# Reshaping an antibody around a target arginine

An arginine on one strand of the target, a bacterial YdeI/OmpD-associated family protein, meets both chains of the starting antibody Fv.

Target: MTDLGDNLAVWHGASESVEGVPAIRAEHVQAWRDWLSANSYTVPEIWLIIHDRGAGTPSVGFHDAIEHALCFGWVDSRAVRRDHDSVYVAFAPRHPSTVWGPASRRRAERMIEAGLMRPPGQHLIDQARAAGTWEAPKDARARS

Starting antibody: VH: QVQLKESGPGLVAPSQSLSITCTVSGFSLTDYIVNWVRQPPGKGLEWLGMIFPNGRTYYNSALKSRLSISKDNSKSQVFLKMNSLHTDDTARYYCARELELNFDYWGQGTTLTVSS VL: DIQMTQSPASLSASVGETVTITCRASGNVYYFLAWYQQKQGKSPQLLVYYTSNLADGVPSRFSGSGSGTQYSLKINSLQPEDFGSYYCQHSYKLPLTFGGGTKLEIK

In silico complex, binder last:
């Protein structure tokens, strides 16, 4: 059982939690990437606090958060409302057997082309290609 | 067994005030957001507002000046109040529990008719 | 405020057919999109949340998809119990808004 509280000190700076899972802020893309680089191998799940663009609070945007999580083999899974202009979004490692949908494939291709893909993300892509789950049938259900 | 049940006056005159009570069971109001939604006859759904576990409220801005949402955690009740009623406020009024941004349980709704 | 435009407003189809209902948002809702089914005289029921996750007990003939501002609900192999109204709803930011609804009638 993995303990996600601040006492484990896997990531310094978590001050909120949702259902016992730490919640963190990332003011911009590099802050999110830094957290992922340091923690994505060992932490089973985190809540990322995302503010709406018009809220006035610096925050990595949801689109950017998903793209960069993918680079580290992580995916968004669920969300909980924080207040009127922010949400908590759960991120966790993508399961290796999860089928890739068109949006996830395009996202992965963009990240590879931009030189932003990291080994954990690339490994999941390679596994999906080898297992035949990279190019799912047109009507197959896929998680983004 | 999660349940929500709305109760209200049924028929109200214009310019009067409305009070609807949502009684919940199977969960605690200290753990879940509750939302209010209405549906005019033959029309779609309109979100009215919400109340957080800690009592904080947010409202549809179009109706904010006339709406008030409150709750009594110990009685498992959420209250919707609306002032200055118009005939356009005629609708079925629902309360719904929010889980992970979605309304997973709805009450049966109560009909409000605003008529002279 | 984000407006949800749902189409078609009404739809007739036969048992066994496949239909698709679409929902367009006036701004990005980032997968925070749900679908509700409302049978005549009943309360809405959650069908799909977070774009593509089926709520408990929902048959696999229902599927949701989409991204950005464009989202769809697909119903394969329609059954008699599927008739009623369908609403999309975004939950990205307040105010929460619903699409105008699609009334699905079985021929």
């Amino acid at each position: 059982m993995t303990d996600l509280g601040d006492n484990l000190a896997v990531w310094h700076g978590a001050s909120e939690s949702v259902e016992g899972v730490p919640a963190i802020r990332a003011e911009h893309v590099q802050a999110w990437r830094d957290w992922l680089s340091a923690n994505s191998y060992t932490v089973p799940e985190i809540w990322l606090i995302i503010h709406d663009r018009g809220a006035g609070t610096p925050s990595v945007g949801f689109h950017d958060a998903i793209e960069h999580a993918l680079c580290f083999g992580w995916v968004d899974s669920r969300a909980v409302r924080r207040d009127h202009d922010s949400v908590y979004v759960a991120f966790a490692p993508r399961h290796p057997s999860t089928v890739w949908g068109p949006a996830s494939r395009r996202r992965a291709e963009r990240m590879i082309e931009a030189g932003l893909m990291r080994p954990p993300g690339q490994h999941l892509i390679d596994q999906a290609r080898a297992a035949g789950t990279w190019e799912a049938p047109k009507d197959a259900r896929a998680r983004s | 067994q999660v349940q929500l049940k709305e109760s209200g006056p049924g028929l109200v005159a214009p310019s009067q005030s409305l009070s609807i009570t949502c009684t919940v069971s199977g969960f605690s109001l200290t753990d879940y957001i509750v939302n209010w939604v209405r549906q005019p006859p033959g029309k779609g759904l309109e979100w009215l507002g919400m109340i957080f576990p800690n009592g904080r409220t947010y409202y549809n801005s179009a109706l904010k000046s006339r709406l008030s949402i409150s709750k009594d955690n110990s009685k498992s009740q959420v209250f919707l109040k609306m002032n200055s009623l118009h005939t356009d406020d005629t609708a079925r009024y629902y309360c719904a529990r929010e889980l992970e941004l979605n309304f997973d349980y709805w009450g049966q709704g109560t009909t409000l008719t605003v008529s002279s | 405020d984000i407006q949800m435009t749902q189409s078609p407003a009404s739809l007739s189809a036969s048992v066994g057919e496949t239909v698709t209902i679409t929902c367009r948002a006036s701004g990005n809702v980032y997968y925070f999109l749900a679908w509700y089914q409302q049978k005549q005289g009943k309360s809405p029921q959650l069908l799909v949340y977070y774009t593509s996750n089926l709520a408990d007990g929902v048959p696999s003939r229902f599927s949701g998809s989409g991204s950005g501002t464009q989202y769809s609900l697909k119903i394969n192999s329609l059954q008699p119990e599927d008739f009623g109204s369908y609403y999309c709803q975004h939950s990205y930011k307040l105010p929460l808004t619903f699409g105008g609804g699609t009334k699905l009638e079985i021929k």

All structures and binding outcomes here come from computational prediction, not measurement. Numbering is sequential along each chain and follows no antibody scheme. Each mutant is built on and compared with the best design so far, called the reference.

## Light-chain S91M

Problem: Light-chain S91 makes a backbone hydrogen bond to that arginine, target R81. What does a swap to methionine do?

Solution: Predicted binding is stronger, and this mutant becomes the reference. Methionine only grazes R81, so the benefit may come from nearby shifts, such as heavy-chain I33 settling against the arginine.

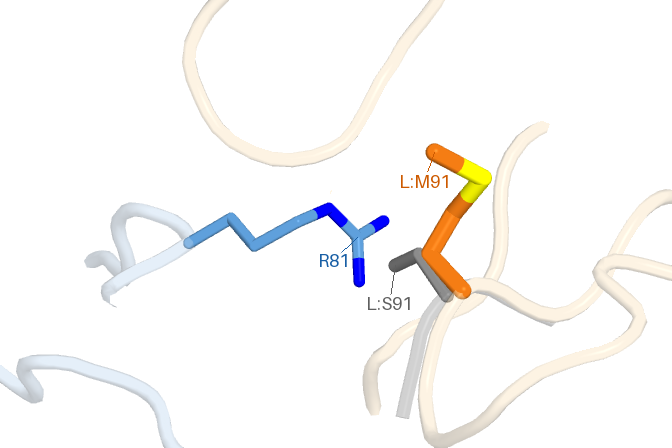
Light-chain S91M beside target R81, with the old side chain gray, the new one orange and target residues blue. Dashes in these pictures mark polar contacts in a single prediction; the discussion ignores those that don't recur across predictions.

## Heavy-chain I33T+Y58I

Problem: Heavy-chain I33 touches target R81, while heavy-chain Y58 contacts and hydrogen-bonds to target H84. How do threonine and isoleucine compare?

Solution: The pair is computed to be very unfavorable and is dropped. No reliable bound arrangement emerges. Smaller side chains may give too little support, but neither swap can be blamed alone.

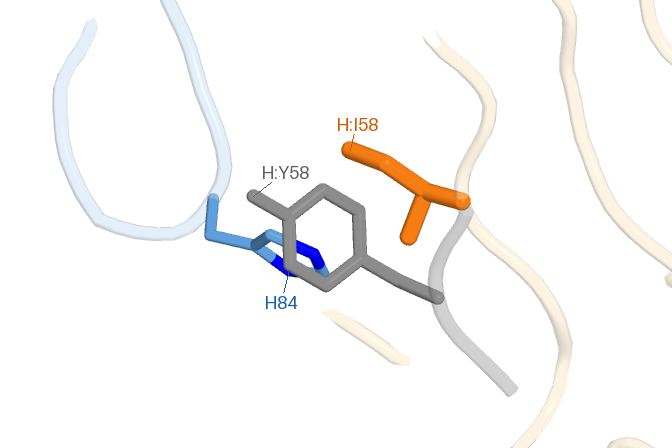
Heavy-chain Y58I beside target H84.

## Light-chain L96A

Problem: Light-chain L96, in CDR-L3, rests against target R81. What happens with alanine?

Solution: Predicted affinity is much lower, so leucine stays. Alanine keeps no consistent contact with the target, suggesting that leucine's reach helps enclose the long arginine side chain.

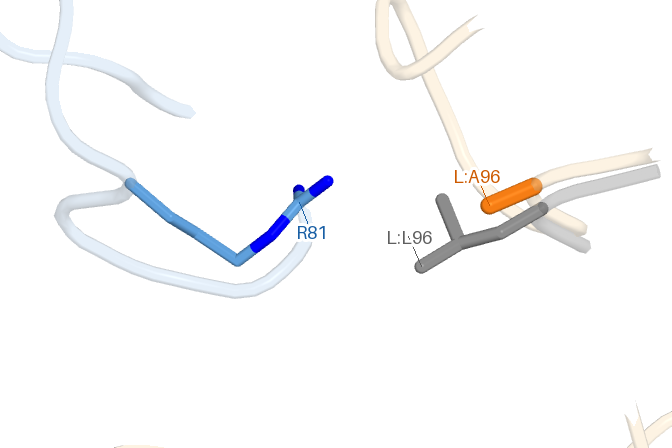
Light-chain L96A beside target R81.

## Light-chain Y92W

Problem: Light-chain Y92, also in CDR-L3, brushes target D52 and R53. How does tryptophan fare?

Solution: The swap is computed to be favorable and is kept. Tryptophan lies against target D52 and V87, hydrogen-bonds to D52 and makes a backbone hydrogen bond to target R81. Its larger ring probably fills the space better while still offering a hydrogen-bond donor.

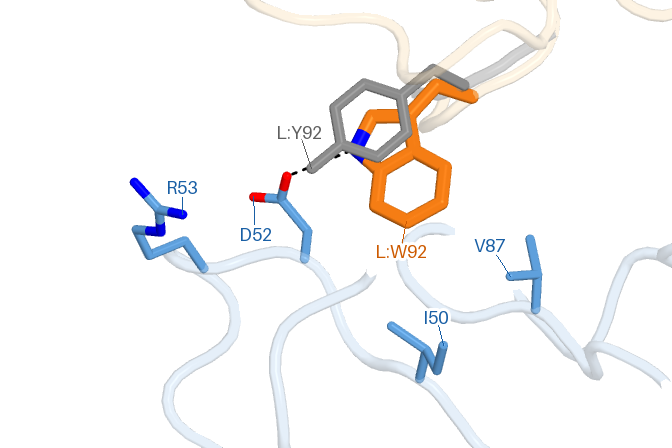
Light-chain Y92W among target I50, D52, R53 and V87.

## Light-chain Y30F

Problem: Light-chain Y30, in CDR-L1, leans on target F62 and H63. What follows from removing its hydroxyl?

Solution: Predicted binding is about the same, and the reference stands. Phenylalanine touches the same two helix residues, so the ring appears to do the work.

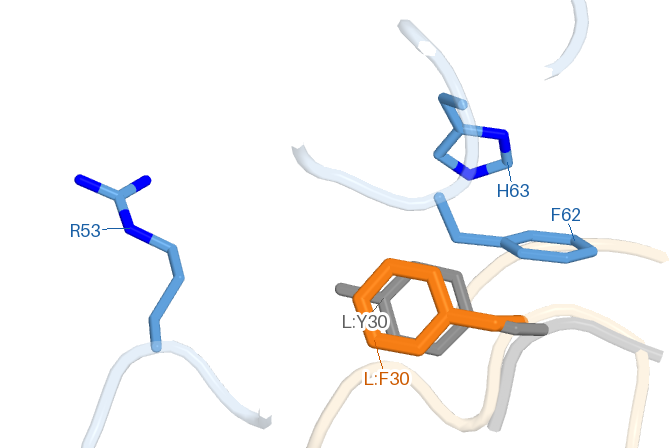
Light-chain Y30F near target R53, F62 and H63.

## Light-chain Y50F

Problem: Light-chain Y50, in CDR-L2, hydrogen-bonds to target D76 and touches target R143. What does removing this hydroxyl do?

Solution: Predicted affinity is higher, making this the new reference. Phenylalanine gives up the hydrogen bond and sits against target F62 and R143. The hydroxyl's bond may not have repaid the cost of shedding water.

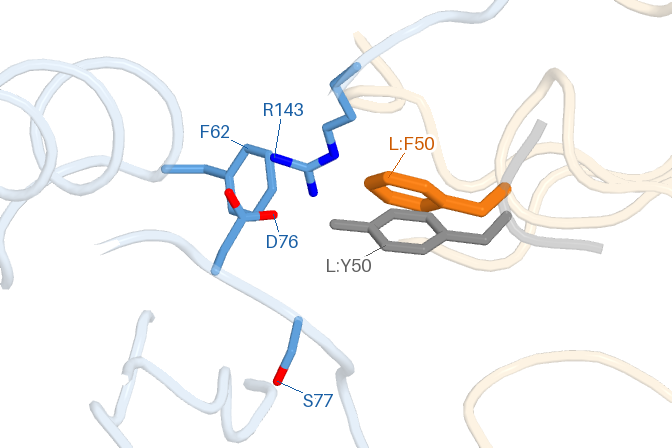
Light-chain Y50F among target F62, D76, S77 and R143.

## Heavy-chain E100Y + light-chain M91S

Problem: Heavy-chain E100, in CDR-H3, forms a salt bridge with target R78, and light-chain M91 now has a backbone hydrogen bond to target R81. What if the first becomes tyrosine and the second returns to serine?

Solution: Predicted binding is stronger, and both swaps carry forward. Tyrosine contacts target E19, R78 and V80 and hydrogen-bonds to the first two, while serine keeps the backbone bond. A neutral, polar ring may suit this mixed-charge patch better than glutamate, which began close to the negative E19. Neither swap is tested alone against this reference, so credit goes to the pair.

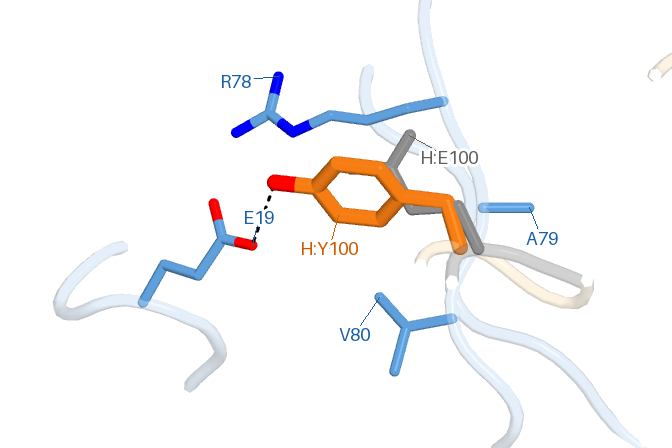
Heavy-chain E100Y among target E19, R78, A79 and V80.

## Heavy-chain L101F

Problem: Heavy-chain L101, in CDR-H3, lies along the target strand at A79, V80 and R81. How does phenylalanine do there?

Solution: This mutant is computed to be highly unfavorable, and leucine remains. The ring adds target V87 to those contacts, but light-chain L94 loses target R81 and heavy-chain Y100 stops packing against target E19. The extra bulk may disturb its neighbors.

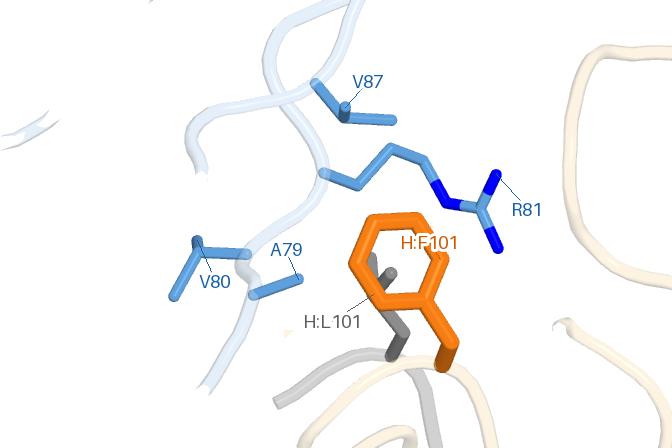
Heavy-chain L101F against target A79, V80, R81 and V87.

## Light-chain F50R

Problem: Light-chain F50 touches target F62 and R143. What does positively charged arginine bring?

Solution: Predicted affinity is essentially unchanged, so phenylalanine stays. Arginine forms a salt bridge with target D76 and a hydrogen bond to the backbone of target S77, apparently an even trade for the ring's packing.

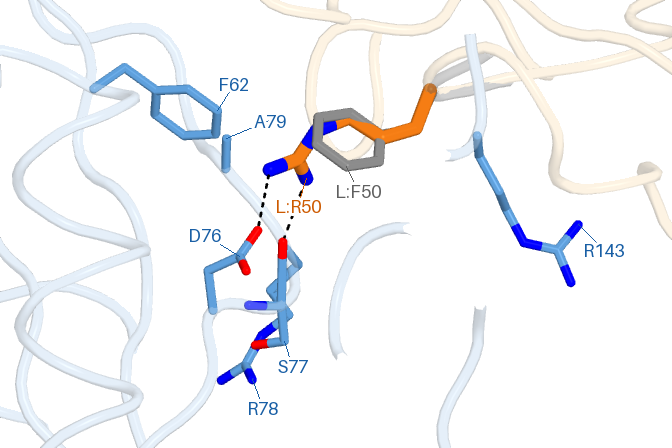
Light-chain F50R near target F62, D76, S77 and R143.

## Light-chain Y30S

Problem: The ring of light-chain Y30 still covers target F62 and H63. What if serine takes its place?

Solution: Predicted binding is weaker, and the swap is set aside. Serine scarcely reaches F62, and light-chain W92 loses that contact too. Since phenylalanine is tolerated here, the missing ring is the likely cause.

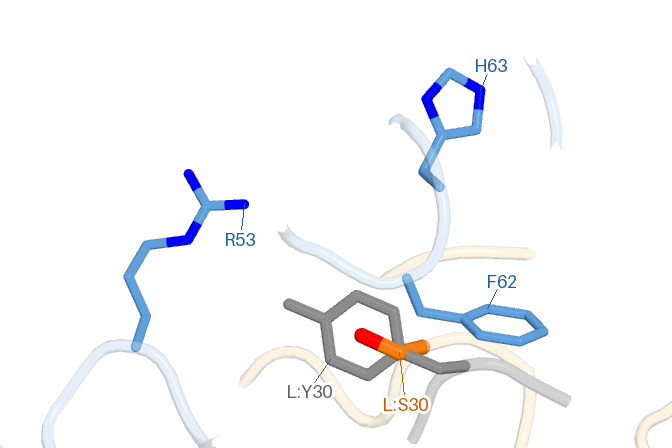
Light-chain Y30S near target R53, F62 and H63.

## Heavy-chain Y58F

Problem: Heavy-chain Y58, in CDR-H2, rests on the target loop at D83 and H84. How does phenylalanine compare?

Solution: The swap is computed to be roughly neutral and is not adopted. Both loop contacts persist, which suggests that the hydroxyl adds little.

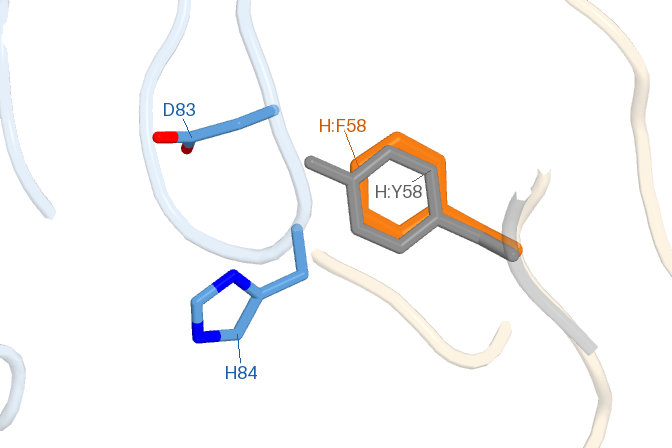
Heavy-chain Y58F beside target D83 and H84.

## Light-chain N28S+K93H

Problem: Light-chain N28 skims target H63, and light-chain K93 forms a salt bridge with target D52. What do serine and histidine change?

Solution: Predicted affinity is lower, leaving the reference in place. Serine makes no lasting contact, and histidine touches D52 without a salt bridge. Light-chain W92 also loses its packing against target D52 and F62. The lost charge pair is a plausible cause, though the two swaps cannot be separated.

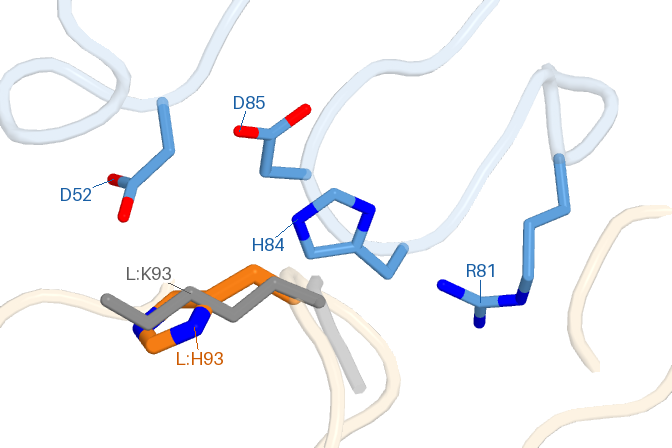
Light-chain K93H among target D52, R81, H84 and D85.

## Light-chain F50K

Problem: Light-chain F50 remains against target F62 and R143. How does lysine fare?

Solution: Predicted binding holds about level, and phenylalanine is retained. Like arginine, lysine pairs with target D76 and hydrogen-bonds to the backbone of target S77. This position seems to accept either nonpolar packing or a full charge pair.

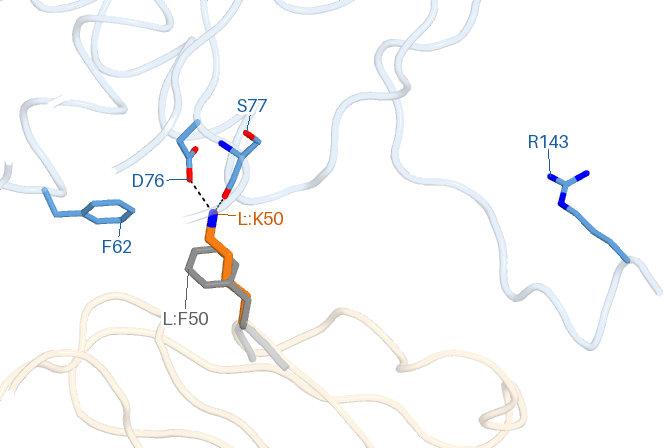
Light-chain F50K near target F62, D76, S77 and R143.

## Light-chain F32M

Problem: Light-chain F32, in CDR-L1, spans target F62 and A79. What is the effect of methionine?

Solution: It is computed to be unfavorable and is discarded. Methionine keeps F62 but trades A79 for target V87, while light-chain W92 loses its F62 contact and its hydrogen bond to target D52. A rigid ring may organize this cluster better than a flexible chain.

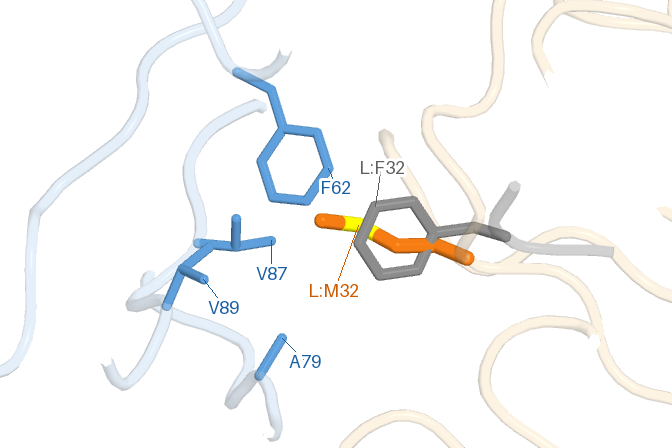
Light-chain F32M among target F62, A79, V87 and V89.

## Light-chain W92R

Problem: Light-chain W92 touches target D52 and F62 and hydrogen-bonds to the aspartate. What happens with arginine?

Solution: Predicted binding is far weaker, so tryptophan stays. Arginine gains a salt bridge with D52 but loses F62. With light-chain K93 already paired to D52, a second positive charge probably cannot make up for the broad aromatic surface.

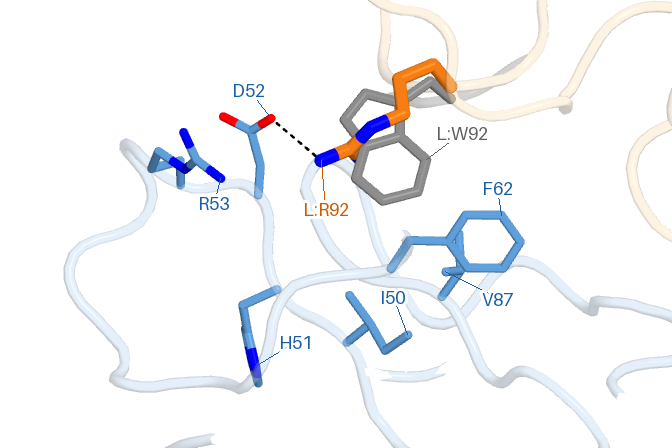
Light-chain W92R near target D52, R53, F62 and V87.

## Heavy-chain Y58S+E98D

Problem: Heavy-chain Y58 contacts target D83 and H84, while heavy-chain E98, initially salt-bridged to target R81, now only grazes it. What if both are shortened?

Solution: Predicted affinity is far lower, and neither swap is kept. The antibody cannot be placed reliably on the target, so no contacts are available to explain the result. Both mutants lacking a ring at heavy-chain 58 fare badly, hinting that it matters, but each carries a second swap.

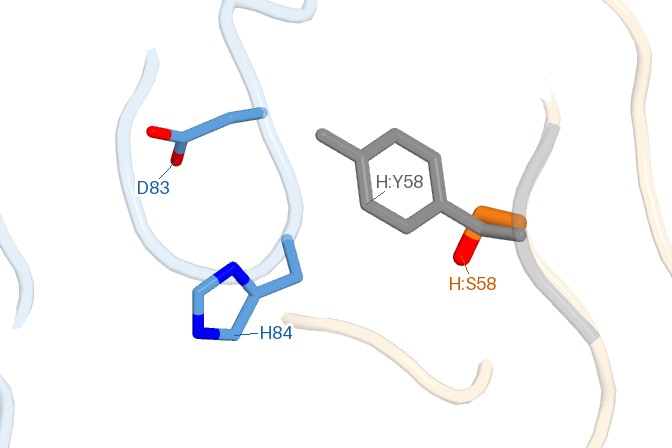
Heavy-chain Y58S laid onto the reference's pose, beside target D83 and H84.

## The resulting design

The best design overall carries heavy-chain E100Y and light-chain Y50F+Y92W, with light-chain 91 back at serine. Its predicted binding is much stronger than the starting antibody's, and its interface is modelled with confidence.

Final antibody: VH: QVQLKESGPGLVAPSQSLSITCTVSGFSLTDYIVNWVRQPPGKGLEWLGMIFPNGRTYYNSALKSRLSISKDNSKSQVFLKMNSLHTDDTARYYCARELYLNFDYWGQGTTLTVSS VL: DIQMTQSPASLSASVGETVTITCRASGNVYYFLAWYQQKQGKSPQLLVYFTSNLADGVPSRFSGSGSGTQYSLKINSLQPEDFGSYYCQHSWKLPLTFGGGTKLEIK

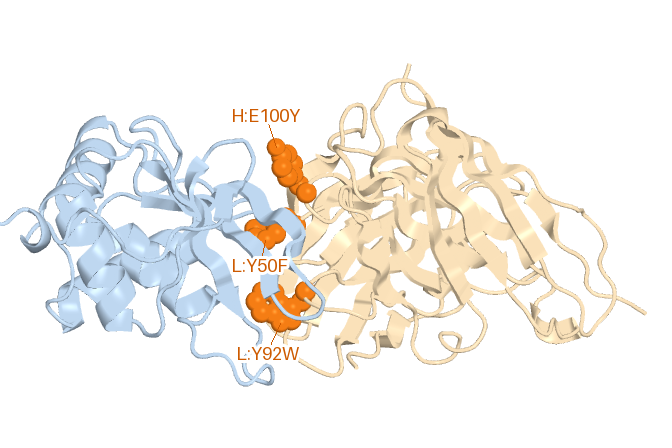
The final complex, with the target pale blue, the antibody pale orange and side chains that differ from the start as orange spheres.

## What does this target want from a binder?

The predictions favor enclosing target R81 with nonpolar side chains, including heavy-chain M50, F52 and L101 and light-chain L94, alongside a backbone hydrogen bond from light-chain S91. Size matters here: leucine is preferred to alanine at light-chain 96 and to phenylalanine at heavy-chain 101.

Around target F62, they favor light-chain aromatics: tyrosine or phenylalanine at 30, phenylalanine at 32 and tryptophan at 92. Light-chain 50 does better with phenylalanine than tyrosine, and about equally well with arginine or lysine reaching target D76.

With less certainty, because the evidence comes from paired swaps, they favor heavy-chain Y100 against target E19 and R78, a ring at heavy-chain 58 against target H84, and light-chain K93 opposite target D52.

The changes to avoid are stripping the rings from light-chain 30, 32 or 92 and hollowing out or crowding the surroundings of target R81. An added contact or salt bridge does not by itself raise predicted affinity.